# Mutating a minibinder against a helical site on a DUF465 protein

A methionine, flexible and hydrophobic, stands out among the lysines, arginines and glutamates of a helical site on a DUF465 domain-containing protein from Acetobacteraceae. This site was the target of a 94-residue minibinder.

Target sequence: MQDFVMAYGVPLALAYPVVAKHAGGDSMLYEARINSLKTRHARLDDQIFDEDRRPMPDQRVLMRLKLEKLRLKEEIERLSVRG

Starting binder sequence: PSAAEEIKQISEAVKESSKQIKARLENPDIDEEELEEIKEEVKELMKSVIKKLSEIASSEEELPESLPIRINQISDMIDEMLELIDEIEERLAQ

Predicted structure:
């Protein structure tokens, strides 16, 4: 069971690289807010995945979720110090 | 311009930017300086696109369904670029 390929349904590289890179800068000053945003972003990913799997995904629901996901990603990037 | 025309213009701009940026990201010799340039370009694109699409999406709850579909396609193109950027950033940090 050491190859939990099922965990790969969410791109682990996307989830882990941001965490790994936080160690080196002033982005640590915003760490709690960034972590909160990342948690909300991951929740939106789950909601989008669930909606996309439906036989007839609701495009307005997807629109709301995907736009919010982009807003969170933009804020995460803005709070990260690397410019 | 109508909402549909605006969305069409945004879609064309994002598609072109995505094509050019993906080609740069797929260069195996990409370095951290080039990645940071790309990240800045994508940040500016995101700010413009998020603002415009959010205004359109909030204007009427009764948007024709074709418009949410196009907005979702635009969002997907941007998300694909962001995922690739994150992958390459992780690779370069090793």
């Amino acid at each position: 069971m050491q190859d939990f390929v099922m965990a790969y349904g969410v791109p682990l590289a996307l989830a882990y690289p941001v965490v790994a890179k936080h160690a080196g800068g002033d982005s640590m000053l915003y760490e709690a807010r960034i972590n909160s945003l990342k948690t909300r972003h991951a929740r939106l990913d789950d909601q989008i995945f669930d909606e996309d799997r439906r036989p007839m995904p609701d495009q307005r629901v997807l629109m709301r979720l995907k736009l919010e996901k982009l807003r969170l990603k933009e804020e995460i990037e803005r709070l990260s110090v690397r410019g | 311009p109508s909402a549909a025309e605006e969305i069409k213009q945004i879609s064309e701009a994002v598609k072109e930017s995505s094509k050019q940026i993906k080609a740069r990201l797929e260069n195996p010799d990409i370095d951290e300086e080039e990645l940071e340039e790309i990240k800045e370009e994508v940040k500016e694109l995101m700010k413009s696109v998020i603002k415009k699409l959010s205004e359109i999406a909030s204007s009427e709850e009764e948007l024709p369904e074709s418009l949410p579909i196009r907005i979702n396609q635009i969002s997907d193109m941007i998300d694909e670029m962001l995922e690739l950027i994150d992958e390459i950033e992780e690779r370069l940090a090793q």

All structures and outcomes described here were computed, and none was measured.

The starting binder met the target with helices 2 and 3 and the loop between them. Its I50, L53, A57, P68, I71 and I78 covered a hydrophobic strip formed by target M63, L67 and L70. Its D76, D79 and D86 formed salt bridges with target K66, K69 and K73, respectively, while its N72 hydrogen-bonded to the side chain of target Q59 and the backbone of target Q59 and M63.

Each mutant was built on the running best, initially this design, and compared with it. Residues belong to the binder unless marked as the target's.

## E40Q, I69L, D86Y and E87P

This mutant was a predicted loser for binding the target. In helix 3, Y86 traded the salt bridge with target K73 for a hydrogen bond to target E77, and L69 lost the original isoleucine's contact with target Q59. The pose shifted. Positions 40 and 87 made no steady contact, although proline may have strained helix 3. No single mutation could be blamed.

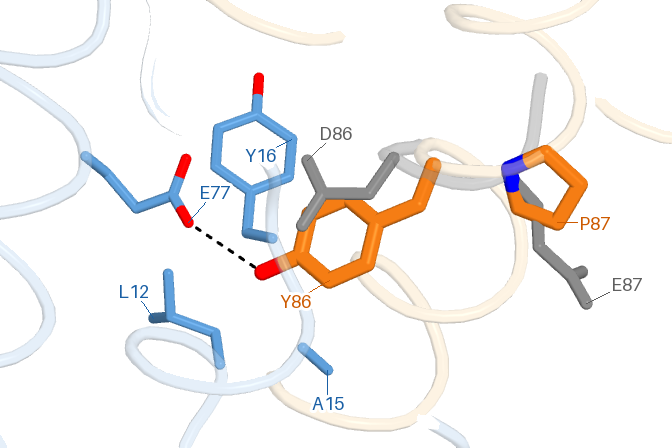
D86Y and E87P with target L12, A15, Y16 and E77, the old binder laid onto the new pose; old side chains are gray, new ones orange and target residues blue. The close-ups each come from a single predicted structure, whose polar contacts are dashed; only those that persist from model to model count as bonds in the text.

## L63V, P68E, L82M and E90Q

With these mutations applied, predicted binding was greatly reduced, and no reliable pose emerged. P68 had rested against target Q59, R60 and M63, L82 against target K73, and the backbone of loop residue L63 had hydrogen-bonded to target R60. Placing a charge beside the target's methionine was one plausible cause among several.

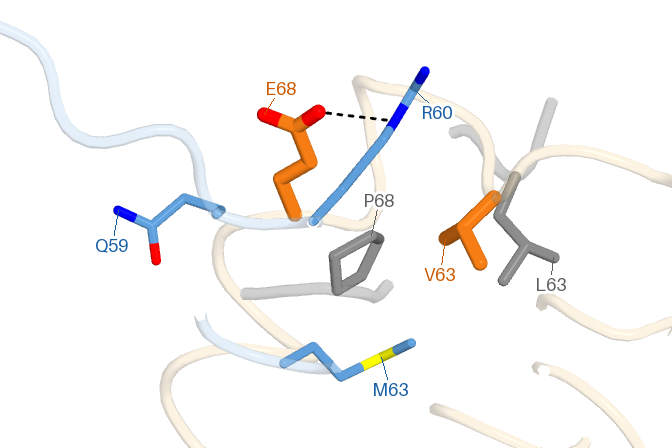
P68E and L63V with target Q59, R60 and M63.

## E90M

For binding to the target, E90M was predicted to be harmful. Neither side chain at this position, late in helix 3, touched the target steadily. Farther away, N72 lost its hydrogen bonds to the backbone of target Q59 and M63, but nothing local explained why.

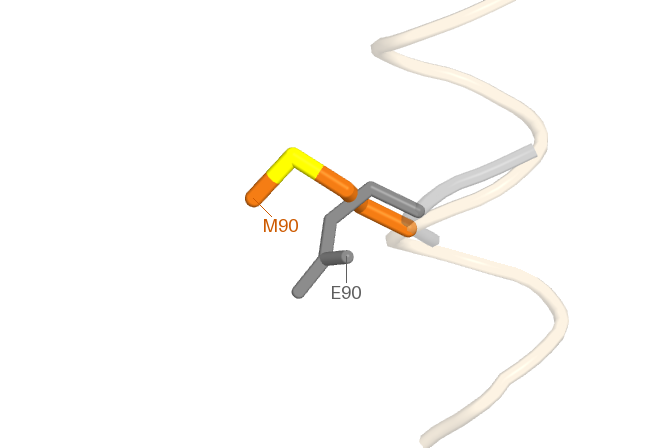
E90M, the old binder laid onto the new pose, with no target residue close enough to draw.

## E90G

Predicted affinity after E90G was reduced. Glycine made no steady contact either, yet the pose shifted, N72 lost its bond to the backbone of target Q59, and S75 left target K66. Since helix-friendly methionine had also fared worse, the missing negative charge seemed a likelier shared cause than glycine's flexibility, though this remained conjecture.

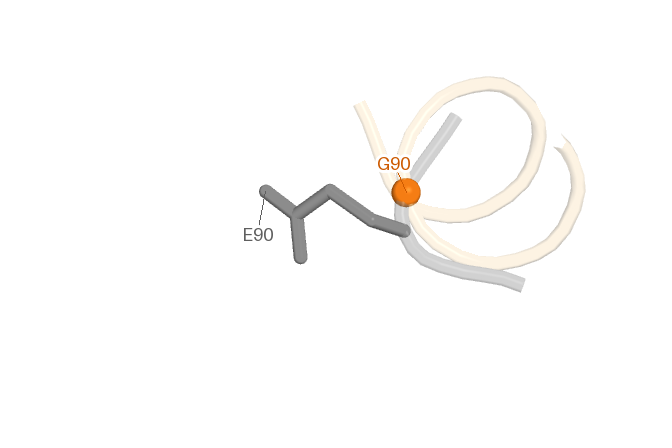
E90G, the old binder laid onto the new pose, with no target residue within drawing range.

## E89K

E89K could be called neutral for predicted binding and was not kept. Where the helix 3 glutamate had made no steady contact, lysine grazed target R82 and G83. In a shifted pose, K39 gained a salt bridge with target E77, while P68 lost its hold on target Q59 and M63. These changes may have cancelled out.

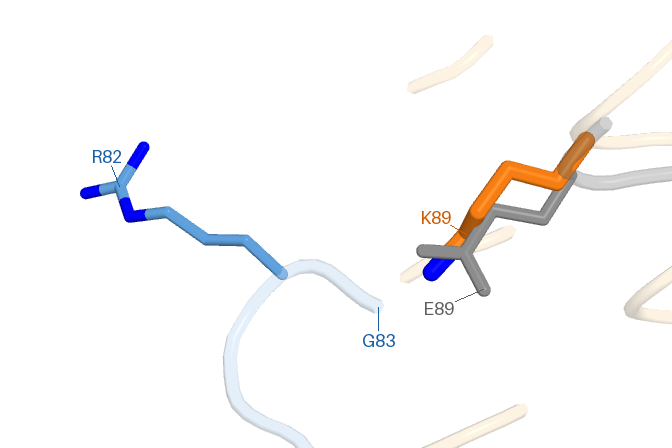
E89K with target R82 and G83, the old binder laid onto the new pose.

## E32D, E36Q, S54K and E62V

With this set applied, binding was expected to fall sharply, and the complex could not be modelled with confidence. S54 in helix 2 had hydrogen-bonded to target R71, so a lysine there could have brought two positive charges together. The three glutamates had touched the target lightly at most, but their replacement could not be excluded as a cause.

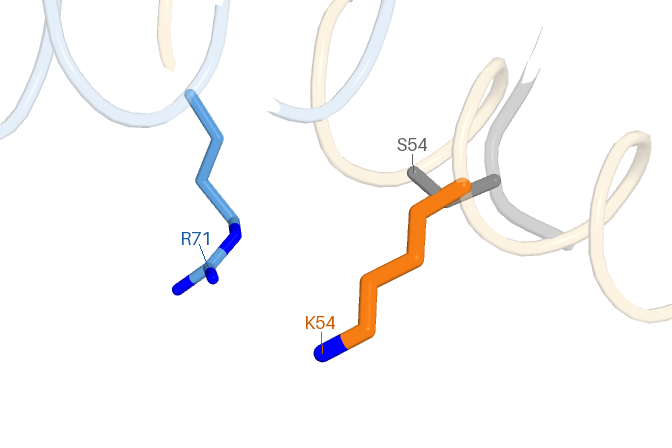
S54K with target R71.

## E32S, E40D, I69V and D76E

For predicted binding, this combination was very harmful. The shorter V69 no longer reached target Q59, and E76, despite keeping its charge, lost the aspartate's salt bridge with target K66. The pose moved and N72 lost its hydrogen bonds to target Q59, while positions 32 and 40 remained without steady contact. Side-chain length in helix 3 may have mattered, although neither change there was tested alone.

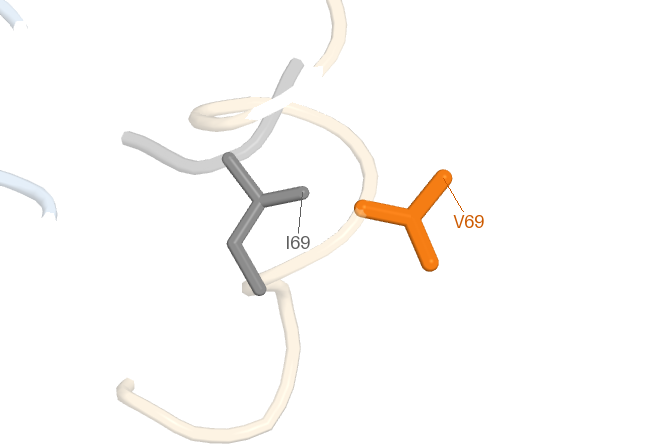
I69V, the old binder laid onto the new pose, with no target residue near enough to show.

## K47A

Computed affinity dropped after K47A. Both lysine and alanine at this helix 2 position only brushed target E74, but the pose shifted, separating I69 from target Q59 and I71 from target L67. A polar side chain able to engage the target's glutamate may have been preferable, though so faint a contact explained little.

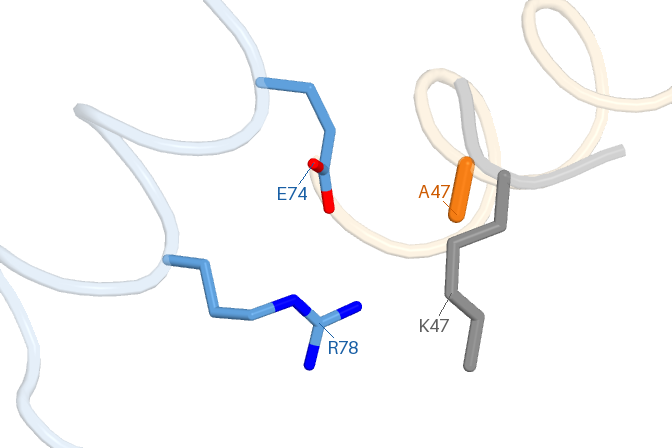
K47A with target E74 and R78.

## S54E

S54E was a predicted winner for binding the target and became the running best. The contacts did not readily explain this: the serine's hydrogen bond to target R71 disappeared, the glutamate sat near the like-charged target E68, and S75 eased away from target K66. Attraction to the nearby target R71 may have outweighed these costs, although no salt bridge was seen in this model.

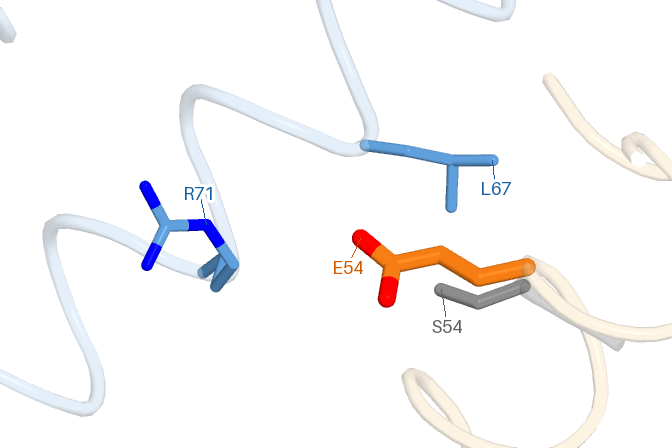
S54E with target L67 and R71.

## E36Y, M46D, L63E and N72Y

With these mutations added to the S54E design, predicted binding was far weaker and no dependable pose was found. N72 had nestled among target Q59, L62, M63 and K66, where tyrosine was probably too bulky. M46D put an acid where methionine had lain against target E74, inviting repulsion. Neither effect could be separated from the changes at peripheral E36 and loop residue L63.

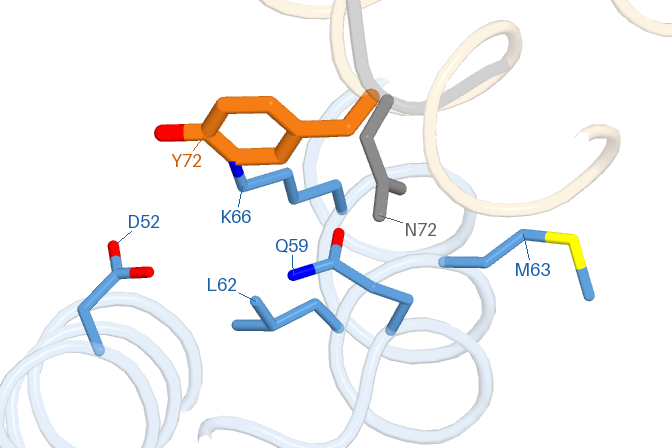
N72Y with target D52, Q59, L62, M63 and K66, the mutant laid onto the earlier design's pose.

## E36L, I50L, N72Q and I78L

For predicted binding, this set was inconsequential, and it was not retained. Q72 gave up the asparagine's hydrogen bonds and rested only on target K66, L78 loosened from target L70, and L36 made no steady contact. L50, however, kept target L70 and R71 and added target E74. In the shifted pose, L67 and P68 also found target M63 and L62, respectively, so new packing may have offset the lost polar contacts.

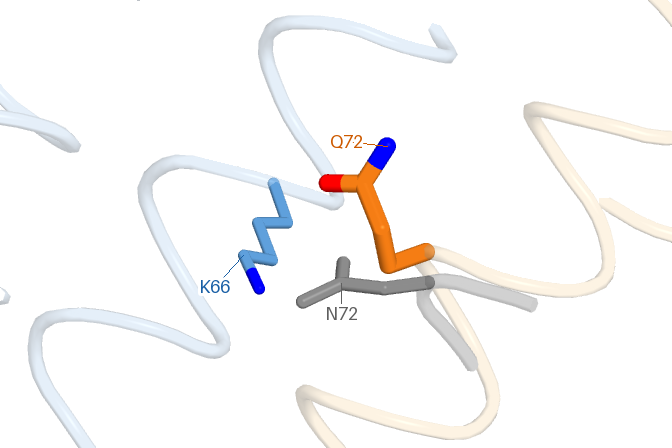
N72Q with target K66, the old binder laid onto the new pose.

## K39R, A57F, L63E and I69Q

Predicted affinity after these mutations was essentially unchanged, and the running best stood. In helix 2, R39 turned a glancing contact with target E77 into a salt bridge. As the pose shifted, F57 lay against target L67, whereas alanine had touched target M63. E63 lost the backbone bond to target R60, and Q69 lost contact with target Q59. Gains along helix 2 may have balanced these losses.

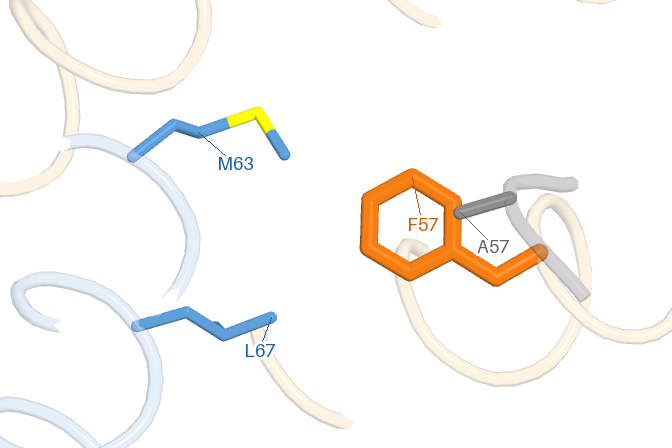
A57F with target M63 and L67, the old binder laid onto the new pose.

## I50V

I50V was a heavy loser for predicted binding. Valine still touched target L70 and R71, so the pattern of contacts did not account for the drop. Being one carbon smaller, it probably filled this part of the interface less snugly. That reading agreed with the earlier tolerance of leucine, which matches isoleucine in size, albeit alongside other mutations.

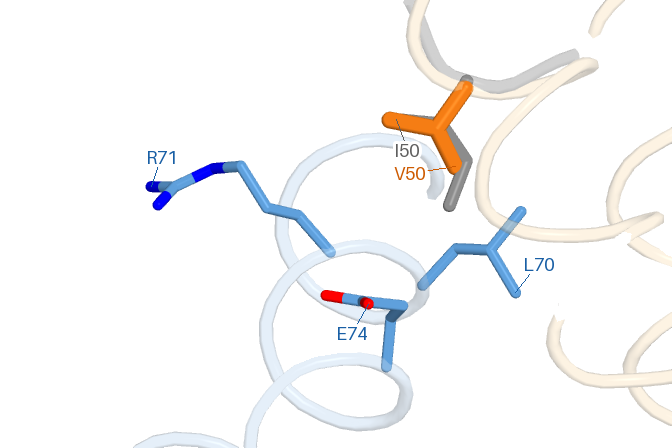
I50V with target L70, R71 and E74.

## L63F

With L63F applied, modelled binding was much reduced. The loop kept its backbone hydrogen bond to target R60, and the ring even added packing against target R60 and M63. More contact was therefore no guarantee of a better prediction. A rigid aromatic group may have suited the loop poorly, but the contacts revealed no clear defect.

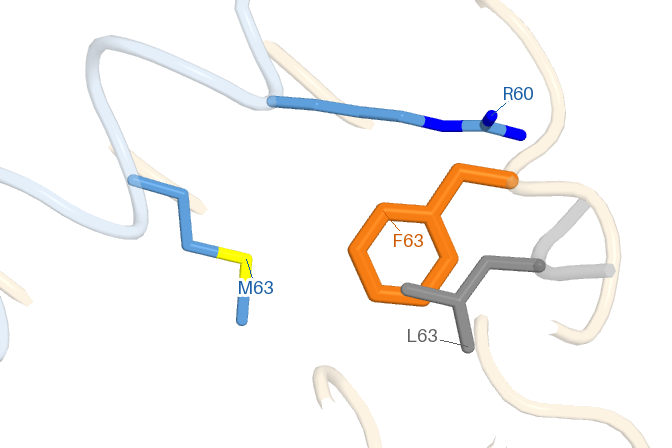
L63F with target R60 and M63.

## K47E, L63W, L82S and D86E

For binding, these mutations were predicted to be severely harmful. E47 pressed against the like-charged target E74. Both S82 and E86 left target K73, the serine hydrogen-bonding to target E77 and the glutamate remaining unfavorably close to it. W63 lay against target R60 and M63 without the backbone bond, and the pose shifted. Repulsion, the release of target K73 and another aromatic loop residue could all have contributed.

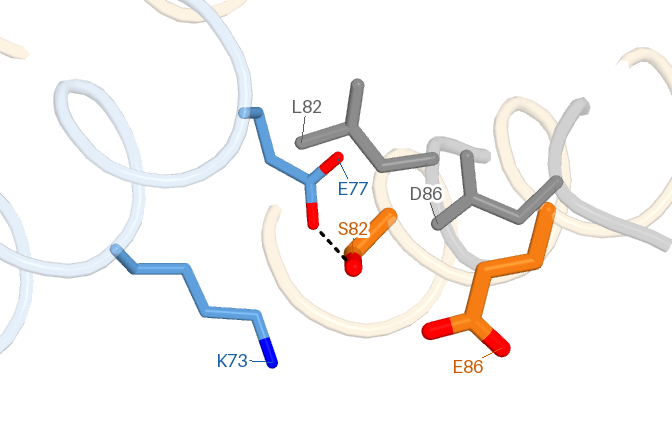
L82S and D86E with target K73 and E77, the old binder laid onto the new pose.

## P68D

Predicted affinity fell steeply after P68D. Aspartate formed a salt bridge with target K66 but abandoned the proline's packing against target Q59, R60 and M63. The pose moved, and I71 lost target L67. The position apparently needed a compact nonpolar residue more than an ion pair, consistent with the poor showing of the earlier mutant containing P68E.

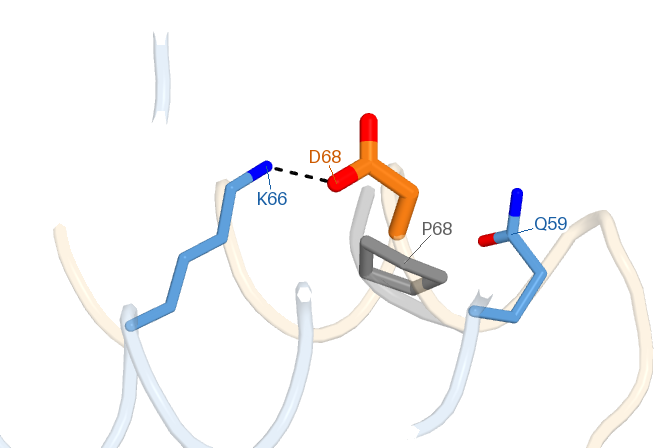
P68D with target Q59 and K66.

## L35H, K47H, S48F and S75A

This mutant was a winner for predicted binding and became the running best. H47 packed against and hydrogen-bonded to target E74, which lysine had only brushed. Elsewhere in helix 2, K39 gained a salt bridge with target E77, K43 settled against that same residue, and I50 reached target E74. H35 and F48 made no steady contact, and A75 only skimmed target K66 and L70. Histidine offered the most direct explanation, but it was never tested alone.

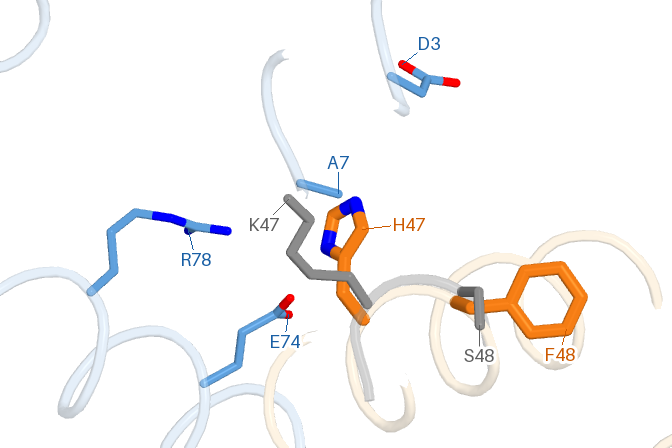
K47H and S48F with target D3, A7, E74 and R78, the old binder laid onto the new pose.

## The final design and the target's preferences

The best design overall carried L35H, K47H, S48F, S54E and S75A, and was predicted to bind better than the starting design. In its confidently modelled interface, E54 did form a salt bridge with target R71.

Final binder sequence: PSAAEEIKQISEAVKESSKQIKARLENPDIDEEEHEEIKEEVKELMHFVIKKLEEIASSEEELPESLPIRINQIADMIDEMLELIDEIEERLAQ

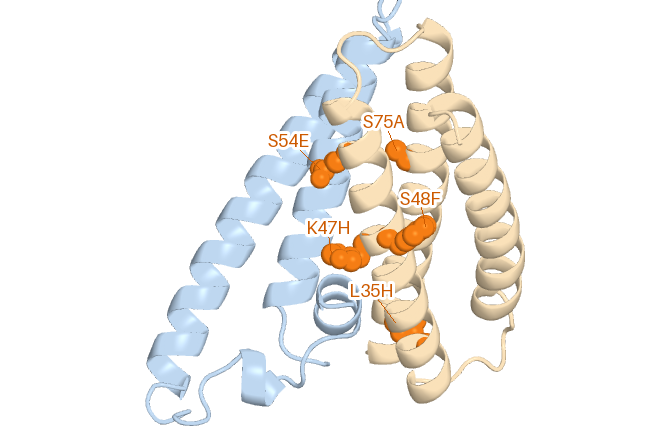
The final complex, with the target pale blue, the binder pale orange and side chains that differ from the start shown as orange spheres.

The predictions favored nonpolar cover for target M63, L67 and L70, supplied by I50, L53, P68, I71 and I78. The clearest preferences were for proline at 68 and a side chain of isoleucine's size at 50. L63 and N72 provided hydrogen bonds around target Q59, R60 and M63, although these could be lost without a net predicted penalty when other contacts formed.

Around this strip, the predictions favored complementary polar groups: glutamate at 54 for target R71, aspartates at 76, 79 and 86 for target K66, K69 and K73, a hydrogen-bond donor at 47 for target E74, and a base at 39 for target E77. Of these, only the gain at 54 was isolated.

Single mutations argued against valine at 50, alanine at 47, phenylalanine at 63, aspartate at 68 and replacement of E90 by methionine or glycine. Combined mutants suggested, less firmly, avoiding acids facing target E74, lysine facing target R71 and a bulky ring at 72.